The target was a DUF3052 domain-containing protein from Actinomycetes, possibly a single domain of it, with this sequence: MNTPAPPSADSGSDGSGTVERLGFAAEQIVQEFGWDEDVDNDFRFAVEDLIGSELEDEDYTGETDAVVFWWRADDGDLTDALINLVGVVEEGGFVVALTPKDRDAGAVDPAEIDEASGTAGLHTAGAFNASPSWRATKLVTPKGRR

The starting design was a 90-residue minibinder: SPLLRRRLVLVRLSLVLPGASEPEDLLRPEYRERILEAFAEFLRENEEALRRGGAEISIRIRRPVRKGRYFIEIVFTLRHEEEVEEEEEQ

Here is the predicted structure of the unmutated complex.
């Protein structure tokens, strides 16, 4: 049986710079999908600090400016999930897909992200080092490119 | 010339309680002990900020969902002010 995850603390690291470069900004409404115990809380808190509010969970049905999307290879069909997120995010918004890095369990080949994104109608707008265990890939909708 | 201002700083700690899925699960003694231990460590890690005075602590219960299963996440937040050097105005 796995031990409980230890509490994490916000250290005020370079994660703040990364979330700004990803396009998060004050007063955005950001919805989180794919949460599990393995997520990086420093990244989550950096986004929340920047936008000035808590991330909305999957049950939120209002306007969503951007999405934080945690995905592991075992989570199912990436293309289907991204198609759903295209329907969730508002015009001009974006999705940040967080996937485990190459040597961690659940790693996702960047080529698979590119292929699934393209099929869902999303465009890759950069890849970033989100945390020691997670890579971030920014995905923009066709509406976000206007 | 440099300027000094007070800036709000947030420090947070997340605790997920394995096996808990409803808020009333927090009444179980083992979860109480886990929460108290995490809170004590949170206070200790932020001792300097607390000694300055004016800090505000809040606790939030969040209920994330994963593949149809609910979890209980406890988030401790310390809000305080620090003196920082303001960016120069031109």
């Amino acid at each position: 049986m796995n031990t409980p995850a230890p509490p994490s603390a916000d250290s005020g690291s370079d994660g703040s710079g990364t979330v700004e470069r990803l396009g998060f900004a004050a007063e955005q409404i950001v919805q989180e999908f794919g949460w599990d115990e393995d997520v990086d809380n420093d990244f989550r808190f950096a986004v929340e600090d920047l936008i000035g509010s808590e991330l909305e969970d999957e049950d939120y049905t209002g306007e969503t400016d951007a999405v934080v999307f945690w995905w592991r290879a075992d989570d199912g069909d990436l293309t289907d999930a991204l198609i759903n997120l295209v329907g969730v995010v508002e015009e001009g918004g974006f999705v940040v897909a967080l996937t485990p890095k190459d040597r961690d369990a659940g790693a996702v080949d960047p080529a698979e992200i590119d292929e699934a994104s393209g099929t869902a109608g999303l465009h890759t707008a950069g890849a970033f080092n989100a945390s020691p265990s997670w890579r971030a890939t920014k995905l923009v909708t066709p509406k976000g490119r206007r | 010339s440099p300027l000094l201002r007070r800036r709000l700083v947030l420090v947070r700690l997340s605790l997920v309680l394995p096996g808990a899925s409803e808020p009333e699960d927090l009444l179980r003694p083992e979860y109480r002990e886990r929460i108290l231990e995490a809170f004590a460590e949170f206070l200790r890690e932020n001792e300097e900020a607390l000694r300055r005075g004016g800090a505000e602590i809040s606790i939030r219960i969040r209920r994330p969902v994963r593949k149809g299963r609910y979890f209980i996440e406890i988030v401790f937040t310390l809000r305080h002010e620090e003196e920082v050097e303001e960016e120069e105005e031109q």

Let us begin with the site. It was rich in acidic residues, among them the target's Glu48 and Asp49 on a helix and Asp36, Glu37, Glu54 and Asp75 in loops. It also offered the aromatic rings of Trp35 and Phe45, and positive charges at Arg44 and Arg72. The binder met this surface mainly with three strands.

Each variant was compared with the best design up to that point, which I will call the parent sequence. All the structures and binding effects came from computation, and none was measured.

## Variant 1: position 55

For p.Ala55Val, the predicted outcome was essentially no change in affinity. This binder loop residue made no lasting contact with the target as either alanine or valine. The pose shifted and the binder's Ser14 came away from the target's Phe45, at no apparent cost. The parent sequence was kept.

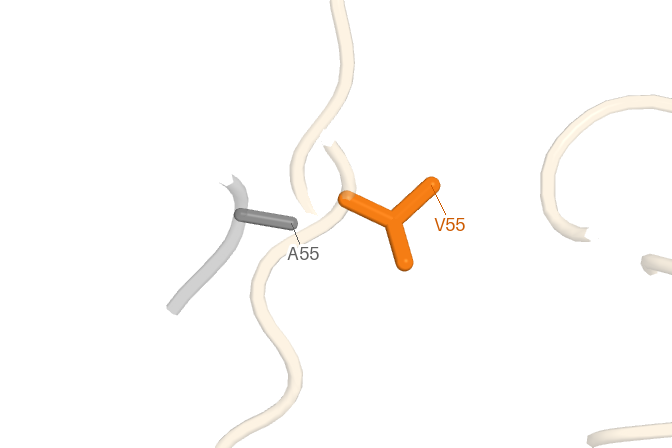
The site of p.Ala55Val, with the old side chain gray and the new one orange; target residues, blue in these close-ups, were here too distant to draw. The close-ups each come from a single predicted structure, whose polar contacts are dashed; the text counts only contacts that most of the models share.

## Variant 2: position 66

With p.Arg66Glu, recognition of the target was predicted to deteriorate sharply. On the binder's second strand, Arg66 had rested against the target's Trp35 and Asp36 and formed salt bridges with Asp36 and Asp75, despite the target's Arg72 nearby. With glutamate, the binder could not be placed reliably. Presumably, reversing the charge turned attraction to those aspartates into repulsion. Arginine stayed.

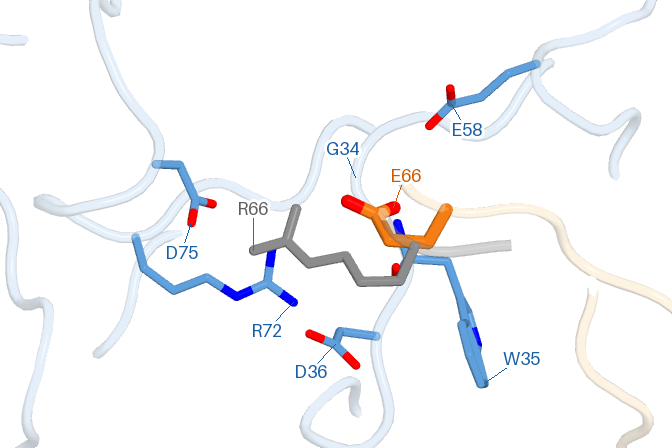
The p.Arg66Glu mutation beside the target's Trp35, Asp36, Arg72 and Asp75.

## Variant 3: positions 38 and 71

In the case of p.Ala38Trp + p.Phe71Met, affinity was expected to decrease greatly. The binder's Ala38, in its second helix, had no steady contact, whereas Phe71 on the third strand had leaned on the target's Trp35. No trustworthy pose emerged. Either lost aromatic packing or a bulky tryptophan disturbing the fold could have been responsible, and both mutations were dropped.

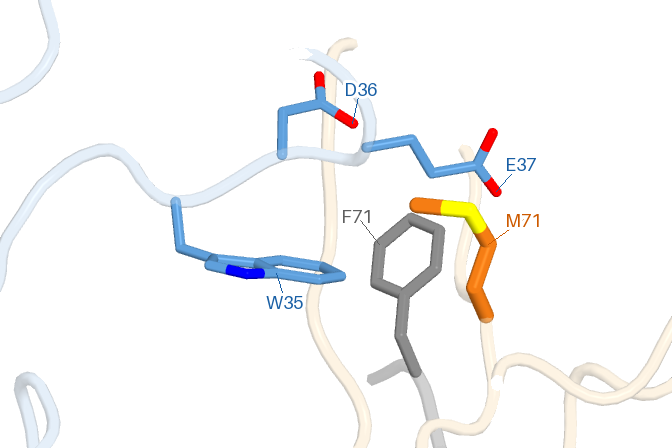
The p.Phe71Met mutation with the target's Trp35, Asp36 and Glu37.

## Variant 4: position 66

The mutation p.Arg66Tyr was computed to be a probable impairment. In a shifted pose, tyrosine lay against the target's Gly34, Trp35 and Asp36, but the salt bridges to Asp36 and Asp75 were gone. Packing alone thus seemed a poor substitute for a positive charge among these acidic loops, and the parent sequence stood.

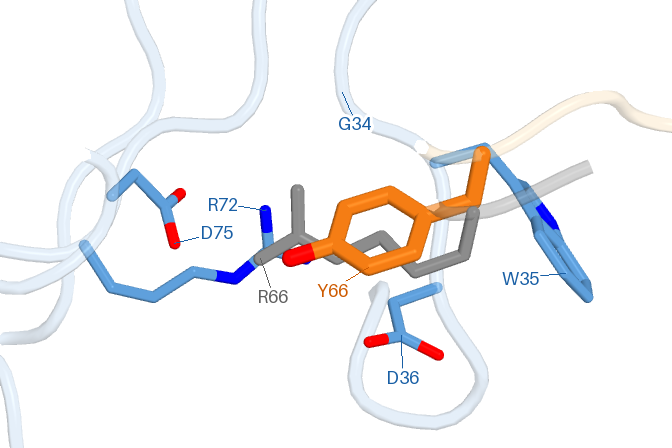
The p.Arg66Tyr mutation near the target's Gly34, Trp35, Asp36 and Asp75.

## Variant 5: positions 62 and 66

For p.Arg62Asn + p.Arg66Leu, the prediction was a large loss of affinity. The binder's Arg62, also on the second strand, had formed salt bridges with the target's Glu48 and Glu54. Neutralizing it along with Arg66 left no dependable pose, plausibly because attraction to separate acidic patches vanished at once. We cannot divide the effect between the mutations, and neither was kept.

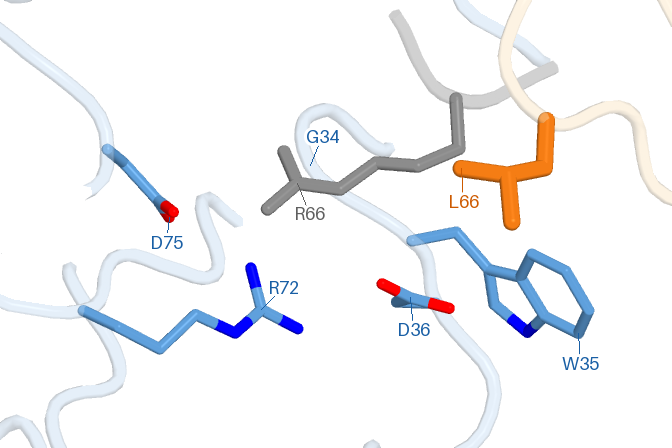
The p.Arg66Leu mutation with the target's Trp35, Asp36, Arg72 and Asp75.

## Variant 6: position 12

With p.Arg12Tyr, modelled recognition continued much as before. Arg12, on the binder's first strand, had packed against the target's Phe45 and paired with Glu48 and Asp49. Tyrosine kept the Phe45 contact, and both touched and hydrogen-bonded to the target's Asp42. As the pose moved, the binder's Arg60 gained a salt bridge to Glu48. The new contacts may have offset the lost ones, but the mutation was not adopted.

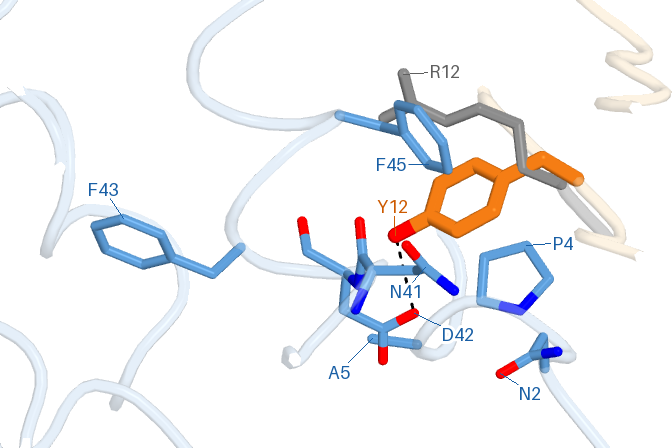
The p.Arg12Tyr mutation, with the old binder laid onto the new pose, near the target's Asn41, Asp42 and Phe45.

## Variant 7: positions 60 and 62

After p.Arg60Ser + p.Arg62Lys, affinity was expected to stay about where it was. Both second-strand arginines had formed salt bridges with the target's Glu54. Ser60 only grazed that residue, while Lys62 packed against it and preserved the bridge to the target's Glu48. A remaining positive charge was perhaps enough in this pose. The parent sequence was unchanged.

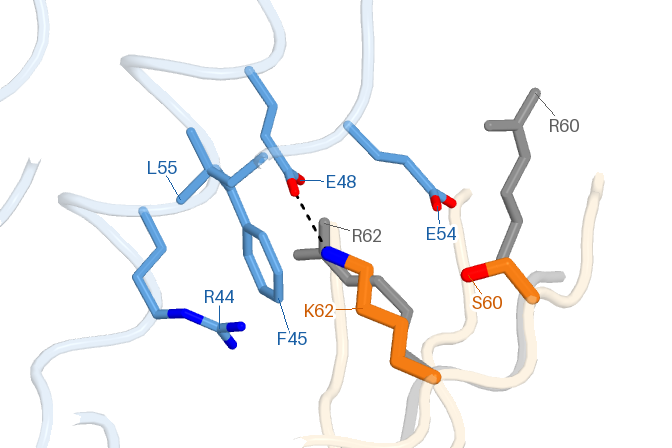
The p.Arg60Ser + p.Arg62Lys mutations with the target's Arg44, Glu48 and Glu54.

## Variant 8: position 65

In the calculations, p.Val65Ala was a probable impairment. Val65, on the binder's second strand, had rested on the target's Glu58, and with alanine no reliable pose was found. Besides offering more surface, valine favors strand structure more than alanine does, so it may also have steadied its neighbors. Valine was retained.

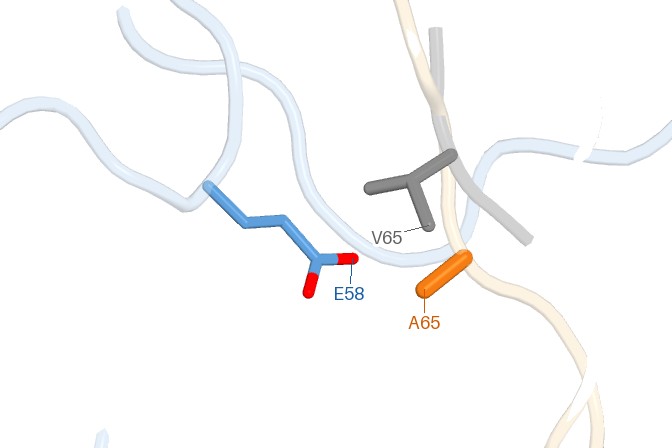
The p.Val65Ala mutation beside the target's Glu58.

## Variant 9: position 73

The predicted outcome of p.Glu73Val was a loss of affinity. Glu73, on the binder's third strand, had formed a salt bridge with the target's Arg44. Valine touched the target's Trp35 instead, and the pose shifted, separating the binder's Ser14, Arg62 and Arg66 from the target's Phe45, Glu48 and Trp35, respectively. Even on this acidic surface, a well-placed negative charge appeared useful. Glutamate stayed.

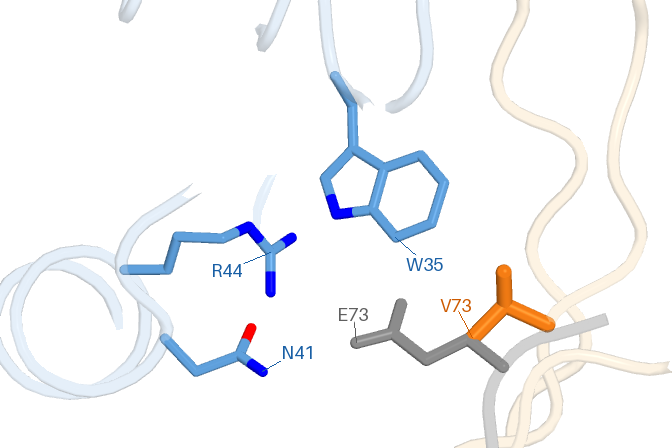
The p.Glu73Val mutation with the target's Trp35, Asn41 and Arg44.

## Variant 10: positions 10 and 12

With p.Leu10Ser + p.Arg12Lys, recognition was predicted to improve. On the binder's first strand, position 10 merely brushed the target's Asp49, before and after. Lys12 kept the packing against the target's Phe45 and the bridge to Glu48, though not the bridge to Asp49. These contacts did not explain the gain, and neither mutation can take sole credit. Both entered the parent sequence.

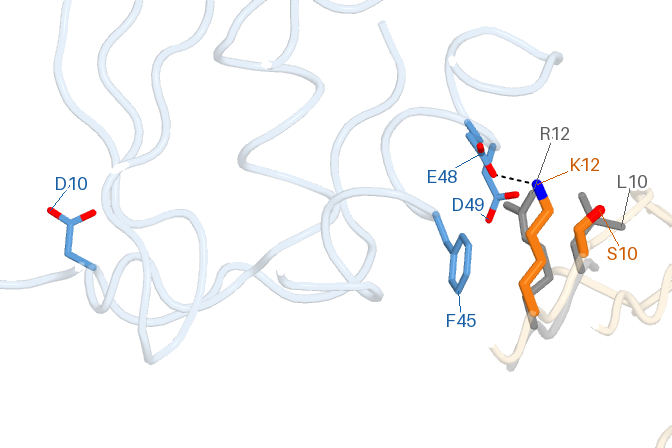
The p.Leu10Ser + p.Arg12Lys mutations near the target's Phe45, Glu48 and Asp49.

## Variant 11: position 73

In the case of p.Glu73Gln, affinity was expected to fall steeply. Glutamine is close to glutamate in shape but lacks the charge for a salt bridge with the target's Arg44, and the binder could no longer be positioned with confidence. Together with the valine result, this pointed to the charge itself as important. The mutation was discarded.

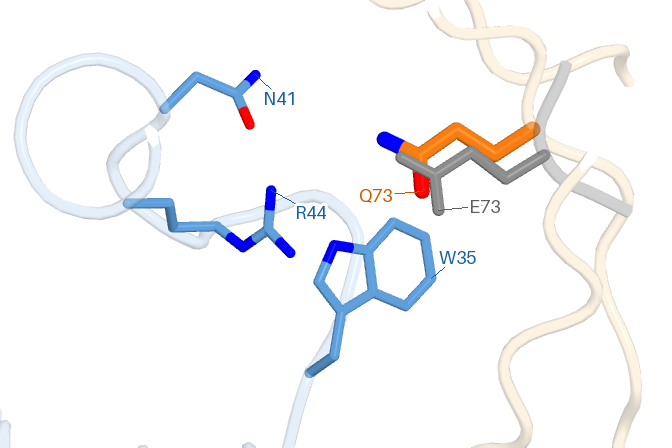
The p.Glu73Gln mutation beside the target's Trp35, Asn41 and Arg44.

## Variant 12: position 74

The mutation p.Ile74Val was computed to be a probable improvement. Neither side chain at this third-strand position held a steady contact with the target, so the interface offered no explanation. A subtle adjustment within the binder's fold was one possibility. Val74 was carried forward.

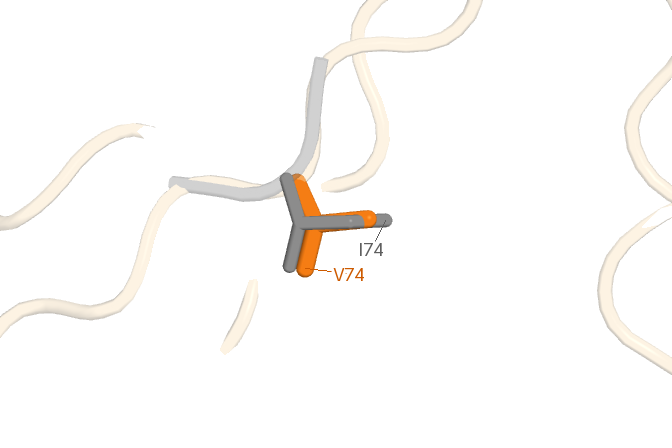
The p.Ile74Val mutation, with no target residue near enough to draw.

## Variant 13: position 64

For p.Pro64Tyr, the predicted outcome was a gain of affinity. Proline, on the binder's second strand, had packed against the target's Trp35. Tyrosine did so too and added a hydrogen bond to the target's Arg44. A ring with a polar tip plausibly suited these neighbors, and removing proline may have helped the strand.

Notice that the pose also moved. The binder's Arg60 took over from Arg62 both the bridge to the target's Glu48 and the closeness to the like-charged Arg44, while the binder's Val16 left the target's Glu37. Tyr64 joined the parent sequence.

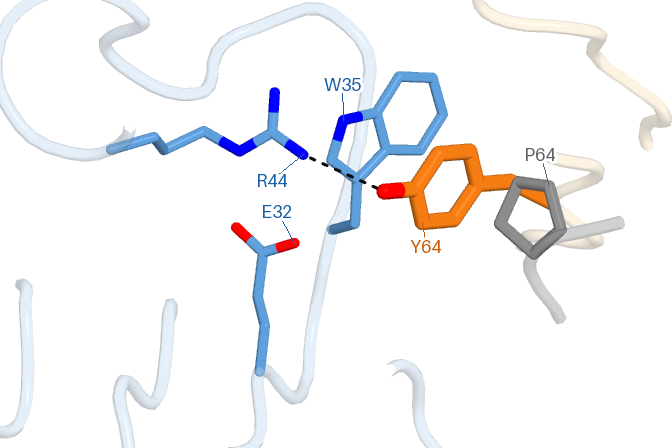
The p.Pro64Tyr mutation with the target's Glu32, Trp35 and Arg44.

## Variant 14: position 63

With p.Arg63Phe, modelled recognition deteriorated. This second-strand position had no lasting target contact in either form. Elsewhere, the binder's Ser14 gained a hydrogen bond to the target's Asn41, and the binder's Arg69 lost a salt bridge to the target's Asp36. The cost was probably indirect, perhaps through that bridge or the reduced positive charge. Arg63 remained.

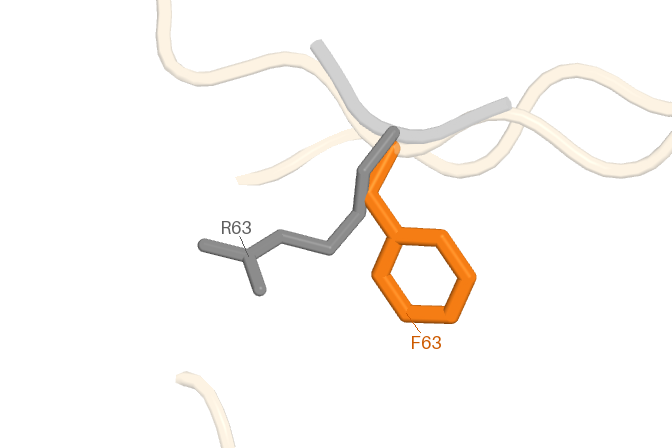
The p.Arg63Phe mutation, with no target residue within drawing distance.

## Variant 15: positions 45 and 60

After p.Glu45Gln + p.Arg60Leu, affinity was expected to decrease. The binder's position 45, in the second helix, made no steady contact. Leu60 still touched the target's Glu54 but could not maintain arginine's bridges to Glu48 and Glu54. The binder's Arg62 switched its bridge from Glu54 to Glu48, nearing the target's Arg44, and the binder's Arg69 lost its bridge to Asp36. The contacts suggested position 60 as the cause, though this pair alone could not establish it. Neither mutation was kept.

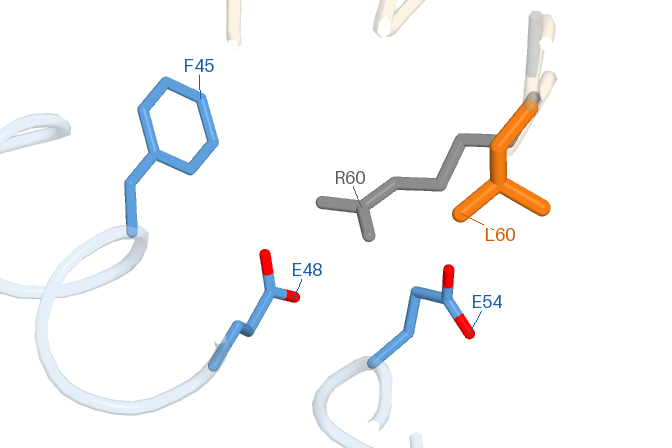
The p.Arg60Leu mutation near the target's Phe45, Glu48 and Glu54.

## Variant 16: position 45

On its own, p.Glu45Gln was predicted to be a wash. Again, neither side chain engaged the target steadily. That let us attribute the preceding loss mainly to leucine at binder position 60. Serine had been tolerated there, but alongside Lys62 and before Arg60 took over the bridge to the target's Glu48. The parent sequence stood.

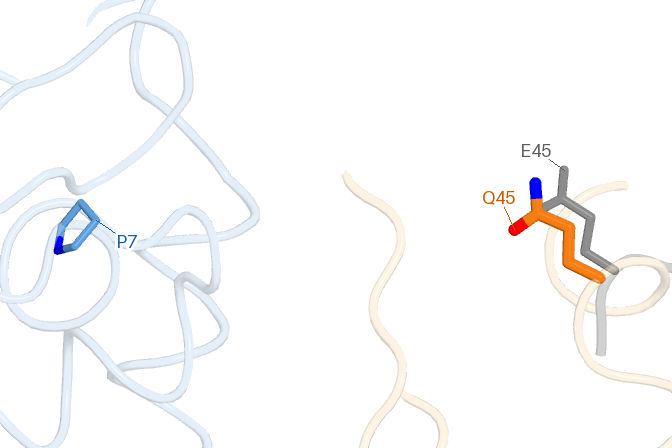
The binder's p.Glu45Gln mutation with the target's Pro7.

## Variant 17: position 12

For p.Lys12Leu, the prediction was a large loss of affinity. In this parent sequence, Lys12 bridged to the target's Glu48 and Asp49 while lying against Phe45. Leucine preserved only the packing. Recall that tyrosine had been tolerated in an earlier background, where it made a hydrogen bond. The position therefore seemed to need a polar interaction as well as packing, and lysine stayed.

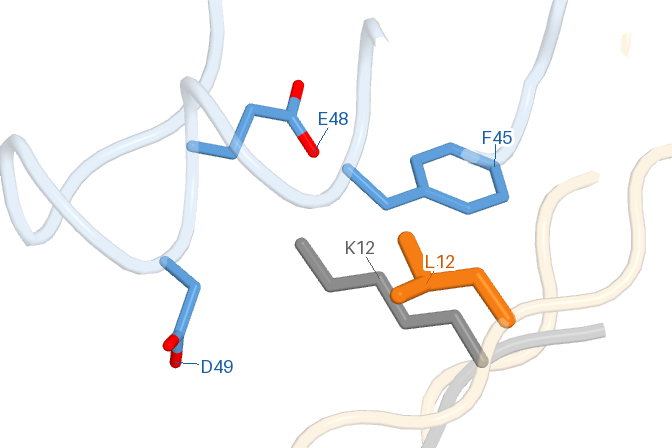
The p.Lys12Leu mutation beside the target's Phe45, Glu48 and Asp49.

## The resulting design

The best design carried p.Leu10Ser + p.Arg12Lys + p.Pro64Tyr + p.Ile74Val. It was predicted to be far better than the start, with a confidently modelled interface, and its sequence was: SPLLRRRLVSVKLSLVLPGASEPEDLLRPEYRERILEAFAEFLRENEEALRRGGAEISIRIRRYVRKGRYFIEVVFTLRHEEEVEEEEEQ

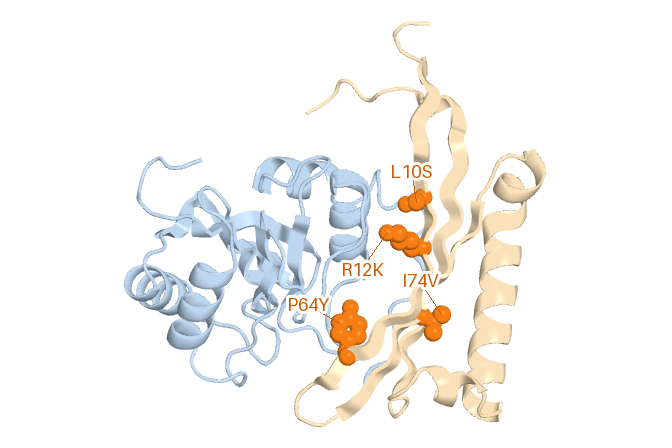
The whole final complex, with the target pale blue, the binder pale orange and side chains that differ from the start as orange spheres.

So what did this target want? The predictions favored positive side chains facing its acidic patches. The binder's Lys12 met the target's Glu48 and Asp49, Arg60 and Arg62 together covered Glu48 and Glu54, and Arg66, Lys67 and Arg69 served the loops bearing Asp36, Glu37 and Asp75. The exception was binder position 73, where they favored glutamate opposite the target's Arg44.

The favored design also covered the target's aromatic rings, Trp35 with the binder's Val16, Tyr64 and Phe71, and Phe45 with Lys12, Ser14 and Val75. Position 64 did better with a ring that could also form a hydrogen bond, and valine was preferred at 65 and 74, though for less certain reasons.

The predictions argued against removing the binder's charges at 66 or 73, trimming Val65, or putting leucine at 12 or 60 or phenylalanine at 63. On this surface, they favored side chains that combined packing with a matching charge or hydrogen bond.